# Designing a minibinder for a Roseivirga beta-hydroxylase domain

The target is an aspartyl/asparaginyl beta-hydroxylase domain-containing protein from Roseivirga, possibly just one domain of it.

Target sequence: MTSIKLPFRFNSSLLKQEVDSIDRELYHDIYNPFVDRDMLFSLHLVTPDLKSGGFIPNELLTKFPEFFKIYNSIKSDKETYRIHILRSGGVIRRHRDIARNYENGVFRIHIPVSHPKGMLTLLNDKPVDWQEGECWYLDLDMPHEIRNESDHDRIHIVMDCVRNAWWDNIFSQANYTPSFGTGYSRMQKEELQEMKQLLINMNSSANELVIAQIEQELKNRESA

The starting binder has 88 residues: MTFEERIFNPLQDPRVRYFFKVVLKKLKEIKDEVTEEEFMNVANKVAPEFAGNDPYLAAQIARFLLEMKKEFREKGKLKVSDLEKLLK

Modelled complex:
């Protein structure tokens, strides 16, 4: 499965009101080699805290009841939580976000806030049939592209979530099956071995999980 | 794919961007043009401070370092001043 409509529904009209109240000068034009400058803008509502090594909400998030409701509805550790705007005529060209999927343990959920007619999202060359206020998982390690062929901004909420038992239950109830050709399965053997050695050299207990994932992929190839 | 396209993915993580900034700052105190060995000696000393107890950040740093090592194999040496431009 490369996409899942998750069992959450949010009020897109209230979210639009909250987005409309935010000063556009707070958004940042993020460098992205797959999109032209001045077309893709982002505002962070949750950012890394380098002292704790975690991710914390900023003051802007706490001022907006509907954005905060989304944040509280997700019962996992969260990494970034952002508002993305793709301007009219904007194109994010076909690319992959390597290992950005459920199988690799940190994955992105998407909530269309303003998604007028003329929006196209292709995932593994197939259109994503999503609507405003829905919540979707997309396997972004698959090739994807986005086109805004409307006269309006495309406004999405995106949240990076850490896989846990709560998410495992939700994905199981959605009859989730792993996609083939994920990040590790597409890496060359030599690359996997080198990545493993890099993790060993970092000499951190956190690396044991990632090393085990790499070893499992190498083992899977031996039984193919 | 260009180097900028290959490195973009791990550099989307602001923690990886900050890791890279710290590595480059330490290297620039020594010299501007560095080999893979010189880069990796600094990166390996810095990485444990960032990876800590976060396996997903450790994986992202490892993917970043893998792409850096590939670029060093192609170019031999890289300038710290050129690498700093990736952190715009």
């Amino acid at each position: 499965m490369t996409s899942i409509k998750l069992p959450f529904r949010f009020n897109s009209s209230l979210l639009k009101q909250e987005v409309d109240s935010i000063d556009r000068e707070l958004y940042h034009d993020i460098y992205n080699p797959f999109v032209d400058r001045d077309m893709l803008f982002s505002l962070h509502l949750v950012t890394p805290d380098l002292k704790s090594g975690g991710f914390i909400p900023n003051e802007l998030l706490t001022k907006f009841p509907e954005f905060f409701k989304i944040y509280n509805s997700i019962k996992s550790d969260k990494e970034t939580y952002r508002i993305h705007i793709l301007r009219s005529g904007g194109v994010i060209r076909r690319h992959r976000d390597i290992a950005r999927n459920y199988e690799n343990g940190v994955f992105r959920i998407h909530i269309p806030v303003s998604h007028p007619k003329g929006m196209l999202t292709l995932l593994n060359d197939k259109p994503v049939d999503w609507q405003e206020g829905e919540c979707w998982y997309l396997d972004l390690d698959m090739p994807h592209e986005i086109r805004n062929e409307s006269d309006h901004d495309r406004i999405h909420i995106v949240m990076d979530c850490v896989r846990n038992a709560w998410w495992d239950n939700i994905f199981s109830q959605a009859n989730y099956t792993p996609s083939f050709g994920t990040g590790y399965s597409r890496m060359q053997k030599e690359e996997l071995q080198e990545m493993k050695q890099l993790l060993i050299n970092m000499n951190s207990s956190a690396n044991e999980l990632v090393i085990a994932q790499i070893e499992q992929e190498l083992k899977n190839r031996e039984s193919a | 794919m260009t180097f900028e396209e290959r490195i973009f993915n791990p550099l989307q993580d602001p923690r990886v961007r900050y890791f890279f900034k710290v590595v480059l700052k330490k290297l620039k105190e020594i010299k501007d043009e560095v080999t893979e060995e010189e880069f990796m000696n600094v990166a390996n000393k810095v990485a444990p401070e960032f990876a800590g107890n976060d396996p997903y950040l450790a994986a992202q740093i490892a993917r970043f370092l893998l792409e850096m090592k590939k670029e060093f194999r192609e170019k031999g040496k890289l300038k710290v001043s050129d690498l700093e431009k990736l952190l715009k």

The site spans target loops around Pro33 and Asp97, a strand bearing Glu79, and a helical stretch from Glu191 to Val210. Every structure and binding effect here is computed rather than measured. Each variant mutates the baseline, the best binder so far.

## Asparagine 9 to aspartate, leucine 66 to phenylalanine

How do these mutations affect predicted binding?

Result: They impair it severely. In the baseline, binder Asn9 hydrogen-bonds to the backbone of target Arg96 and Ile98, and binder Leu66 lies against target Glu191 and Glu194. The variant has no reliable docked structure. A negative charge near target Asp97 may be unwelcome, but neither mutation is tested alone.

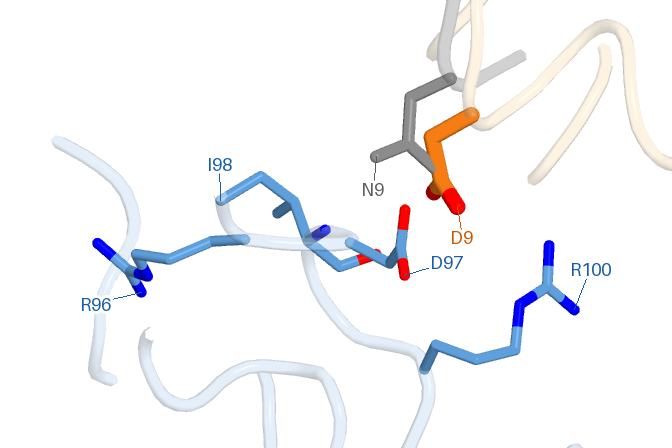
Asparagine 9 to aspartate near Arg96, Asp97 and Ile98, with the old side chain gray, the new one orange and target residues blue. In every panel, a dashed line is a polar contact in that particular model; the discussion ignores those that don't recur across predictions.

## Aspartate 13 to asparagine

Does this mutation do anything to predicted binding?

Result: Yes, it strengthens it, and this variant becomes the baseline. The binder's loop residue Asp13 sits near the like charge of target Glu79, whereas neutral Asn13 hydrogen-bonds to it. Relieving that repulsion probably outweighs losing binder Arg15's salt bridge to the same glutamate.

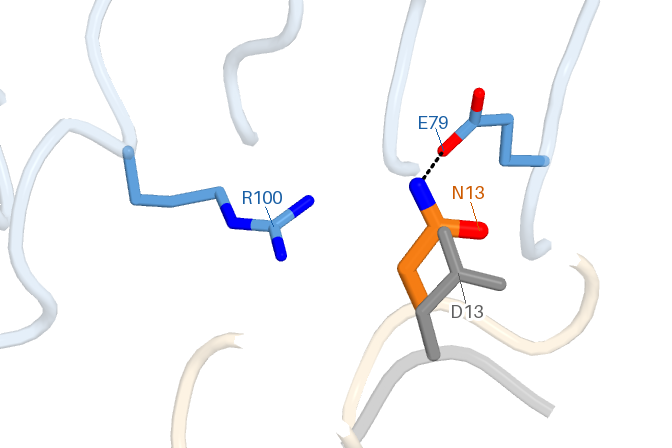
Aspartate 13 to asparagine, with target Glu79 and Arg100.

## Lysine 88 to arginine

Suppose someone swaps in this arginine. Is that a predicted upgrade?

Result: No, more of a wash, so the baseline stays. Neither side chain at the binder's tail holds a lasting contact with the target.

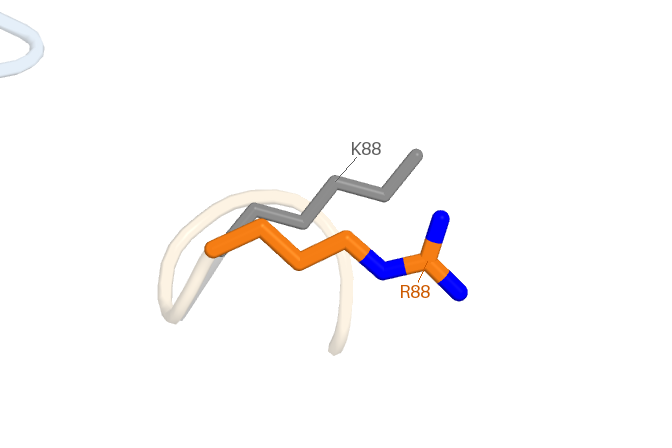
Lysine 88 to arginine, with no target residue near enough to draw.

## Tyrosine 56 to histidine, arginine 63 to phenylalanine

What does this pair do to the modelled strength of the complex?

Result: It weakens it. In binder helix 4, Tyr56 rests on target Gly105, Val162 and Arg163, while the smaller histidine reaches only Val106. Binder Arg63 lies along target Ala99, Tyr184 and Met195 and hydrogen-bonds to Asn104; phenylalanine trades all this for Ile98 and Met187. Either change could be responsible.

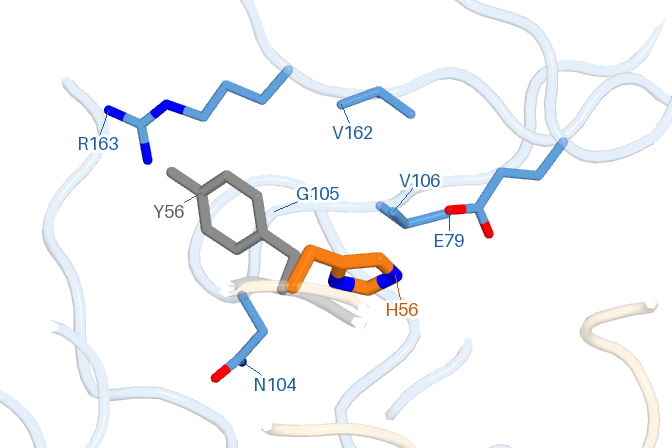
Tyrosine 56 to histidine, with target Gly105, Val106, Val162 and Arg163.

## Tyrosine 56 to aspartate, lysine 70 to tyrosine

What do these mutations do to predicted binding?

Result: They weaken it. Binder Asp56 keeps none of the tyrosine's contacts. Farther along helix 4, Tyr70 hydrogen-bonds to target Glu194 but gives up the lysine's salt bridge to Glu191. Both replacements at binder position 56 suggest that a large ring fits best, though neither is isolated.

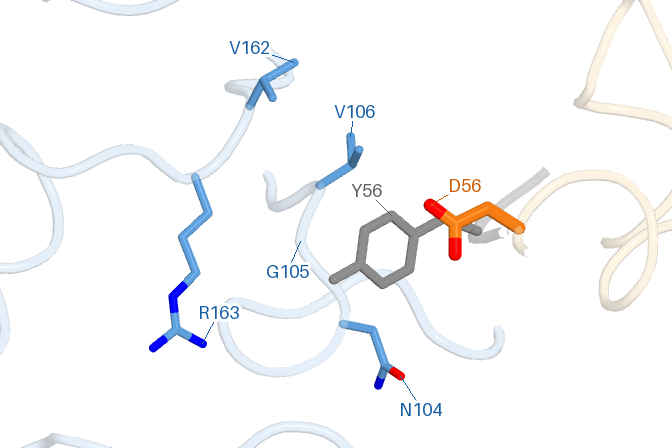
Tyrosine 56 to aspartate, with target Gly105, Val162 and Arg163.

## Alanine 62 to glycine

How does this mutation affect predicted binding?

Result: It leaves it about unchanged, and the baseline stays. Ala62, in binder helix 4, nestles against target Met195 and Leu199, which glycine only grazes. The methyl group apparently contributes little.

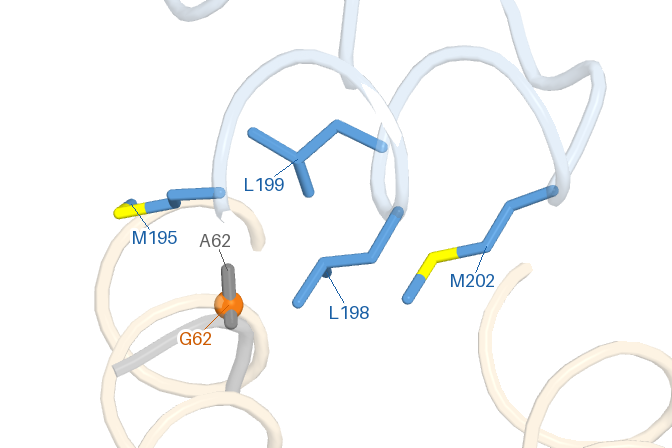
Alanine 62 to glycine, with target Met195, Leu198 and Leu199.

## Glutamate 5 to glycine, alanine 59 to valine

Does this pair do anything to predicted binding?

Result: Yes, it weakens it greatly. Glycine in binder helix 1 loses the glutamate's contacts with target Pro33 and Phe34. In helix 4, valine adds target Leu199 to the alanine's contact with Val210. The binder shifts, and its Phe8 leaves target Asn32 and Pro33. A loosened helix 1, crowding at position 59, or both may be the cause.

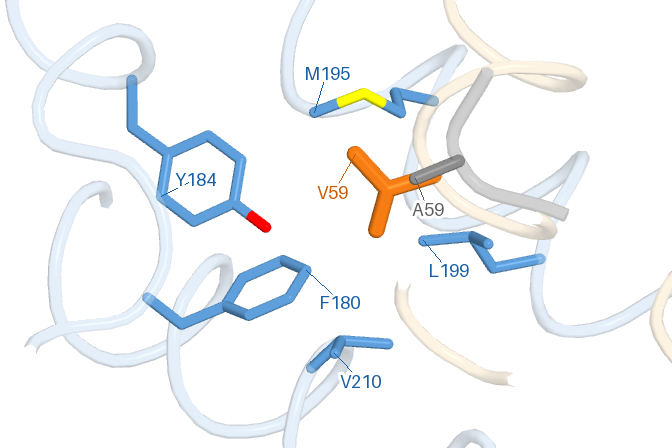
Alanine 59 to valine, with target Met195, Leu199 and Val210.

## Arginine 15 to leucine, leucine 66 to histidine

Suppose someone swaps in both. Is that a predicted upgrade?

Result: No, a large downgrade. In binder helix 2, Leu15 keeps the contact with target Phe55 and adds Pro48, but cannot make the arginine's hydrogen bond to the Gly53 backbone. Binder His66 hydrogen-bonds to target Glu194, while nearby binder Lys69 loses touch with target Leu198. The two effects cannot be separated.

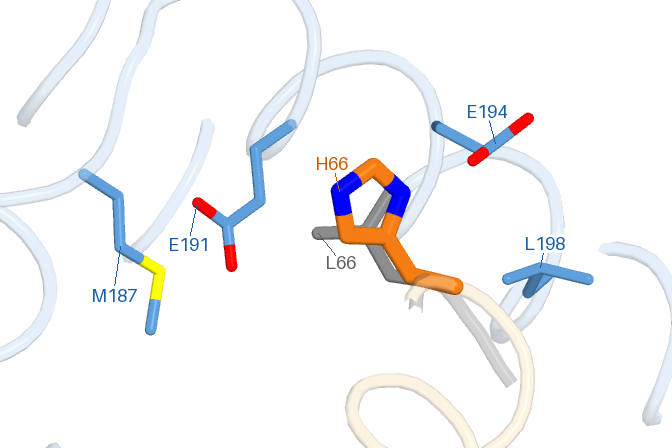
Leucine 66 to histidine, with target Glu191, Glu194 and Leu198.

## Phenylalanine 8 to asparagine

What does this mutation do to the modelled strength of the complex?

Result: It weakens it. The ring in binder helix 1 covers target Asn32, Pro33 and Phe34, but asparagine reaches only Pro33. This loop seems to favor a broad, flat partner.

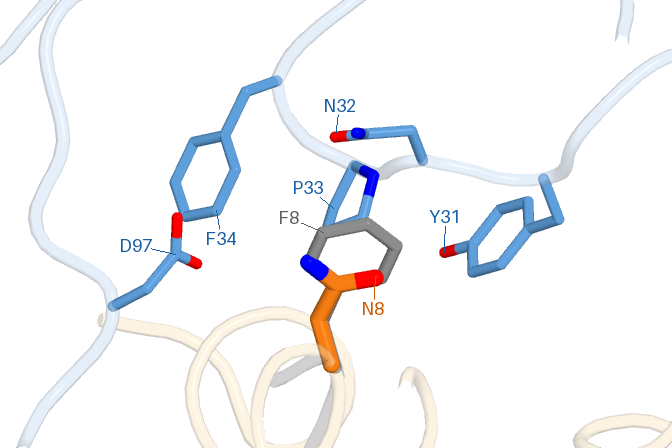
Phenylalanine 8 to asparagine, with target Asn32, Pro33 and Phe34.

## Asparagine 53 to serine, leucine 66 to glutamine

What do these mutations do to predicted binding?

Result: They weaken it. Binder loop position 53 merely brushes target Ala206 either way. Binder Gln66 hydrogen-bonds to target Glu194 and the Glu191 backbone, but binder Lys69 loses its salt bridge to Glu194. The glutamine may compete for that partner, although the serine's share is unknown.

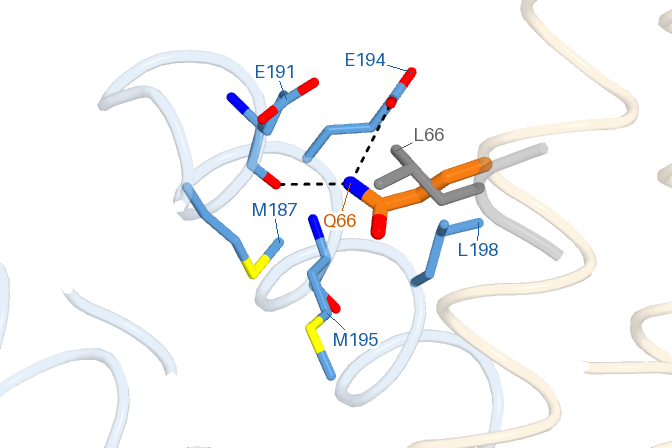
Leucine 66 to glutamine, with target Glu191, Glu194, Met195 and Leu198.

## Glutamine 60 to glutamate

How does this mutation affect predicted binding?

Result: It impairs it. Gln60, in binder helix 4, hardly meets target Arg100. Glutamate forms a salt bridge with that arginine but also brings negative charge near target Glu79, and the repulsion probably costs more than the bridge returns.

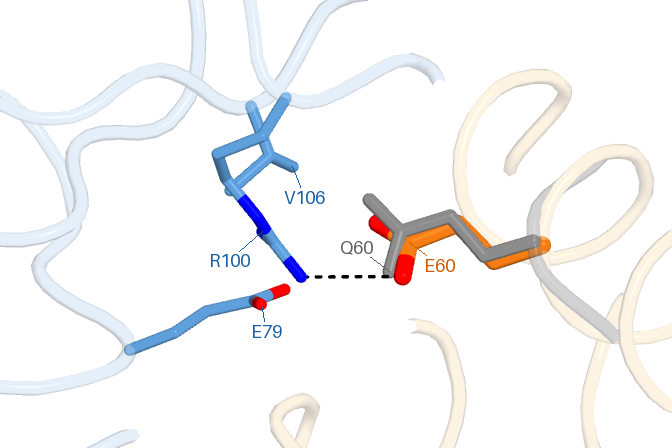
Glutamine 60 to glutamate, with target Glu79 and Arg100.

## Phenylalanine 8 to histidine, asparagine 9 to serine

Does this pair do anything to predicted binding?

Result: Yes, it strengthens it, and the variant becomes the baseline. Binder His8 still covers target Asn32, Pro33 and Phe34, consistent with a preference for a ring. Binder Ser9 keeps the contact with target Asp97 and the hydrogen bond to the Ile98 backbone, and also nestles against Ile98. Elsewhere, binder Asn44 and Leu66 reach target Asn201 and Leu198, respectively. The fit may be snugger, but the credit belongs to the pair.

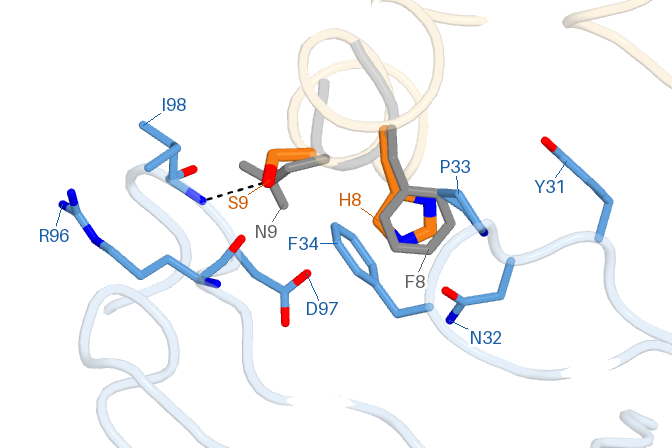
Phenylalanine 8 to histidine and asparagine 9 to serine, with target Asn32, Pro33, Phe34, Asp97 and Ile98.

## Alanine 59 to phenylalanine

Suppose someone swaps in this ring. Is that a predicted upgrade?

Result: No, a downgrade. Binder Ala59 touches only target Val210, while phenylalanine adds Ala99, Tyr184, Met187 and Met195. However, binder Arg63 moves off target Ala99, and binder Leu66 leaves target Leu198. As may be true of valine, extra bulk here seems to disturb the surrounding fit.

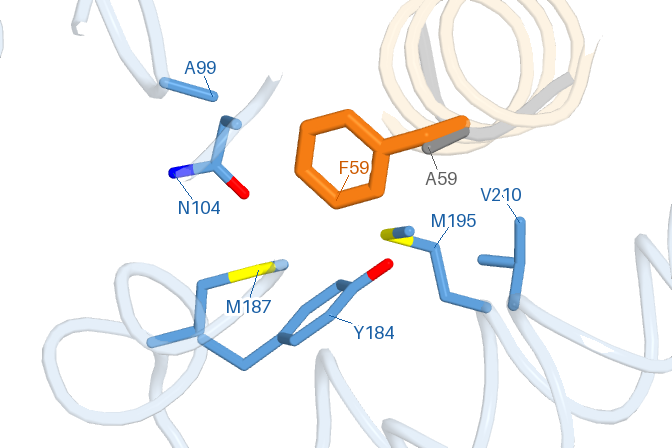
Alanine 59 to phenylalanine, with target Ala99, Tyr184, Met187, Met195 and Val210.

## Isoleucine 61 to leucine, arginine 63 to serine

What does this pair do to the modelled strength of the complex?

Result: It weakens it greatly. In binder helix 4, Leu61 only skims target Met202, on which isoleucine rests. Binder Ser63 loses target Ala99 and Tyr184 and scarcely reaches Met195. Both losses probably loosen the fit, in unknown proportions.

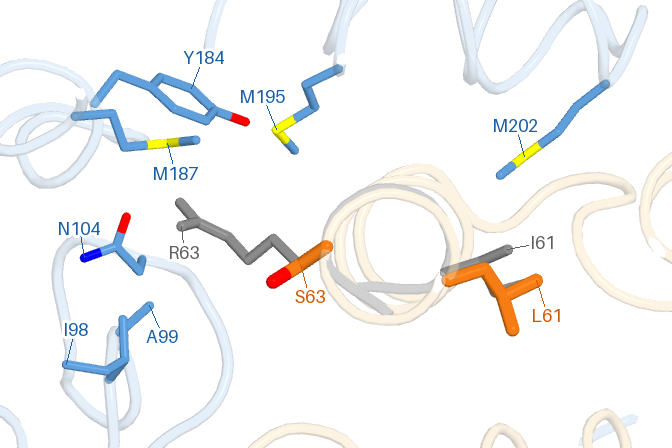
Isoleucine 61 to leucine and arginine 63 to serine, with target Ala99, Tyr184, Met195 and Met202.

## Arginine 63 to asparagine

What does this mutation do to predicted binding?

Result: It weakens it greatly. Binder Asn63 holds no stable contact, whereas arginine spans target Ala99, Tyr184 and Met195. This lone mutation shows that the position matters. Together with the phenylalanine and serine variants, it suggests a need for arginine's long, flexible reach, and perhaps its charge.

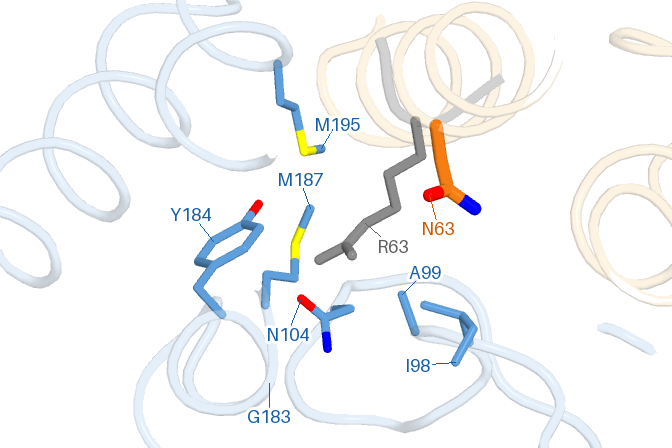
Arginine 63 to asparagine, with target Ala99, Tyr184 and Met195.

## The resulting design

The best design carries aspartate 13 to asparagine, phenylalanine 8 to histidine and asparagine 9 to serine. It is predicted to bind far better than the starting binder, with a confidently modelled interface.

Its sequence: MTFEERIHSPLQNPRVRYFFKVVLKKLKEIKDEVTEEEFMNVANKVAPEFAGNDPYLAAQIARFLLEMKKEFREKGKLKVSDLEKLLK

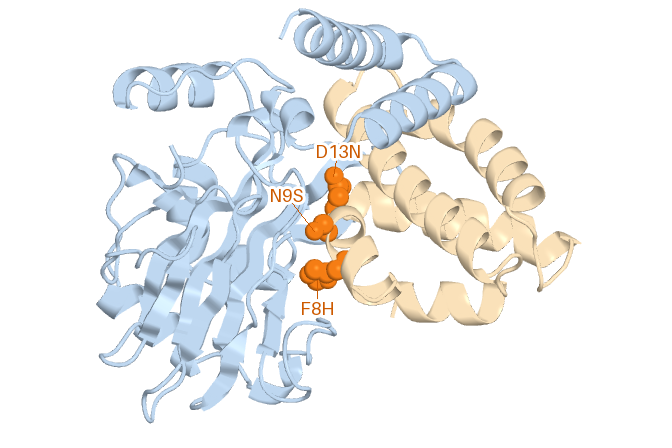
The whole final complex, with the target pale blue, the binder pale orange and side chains that differ from the start as orange spheres.

## What this target wants

Around binder helix 1, the predictions favor a ring at position 8 over target Asn32 to Phe34, best as histidine paired with Ser9 beside target Asp97 and Ile98. They also favor a neutral hydrogen-bonding residue at binder position 13, facing target Glu79.

In binder helix 4, the clearest preference is for Arg63, stretched across target Ala99, Tyr184 and Met195, with a small residue at position 59. Paired mutations more tentatively support keeping binder Tyr56 against target Val162, Ile61 against Met202, and Leu66 against Glu191, Glu194 and Leu198. Binder Lys69, Lys70 and Arg73 complement those two glutamates.

The predictions argue against negative charge near target Glu79, bulk at binder position 59, and shorter side chains at 63. Extra contacts alone are a poor guide, especially when they displace existing ones.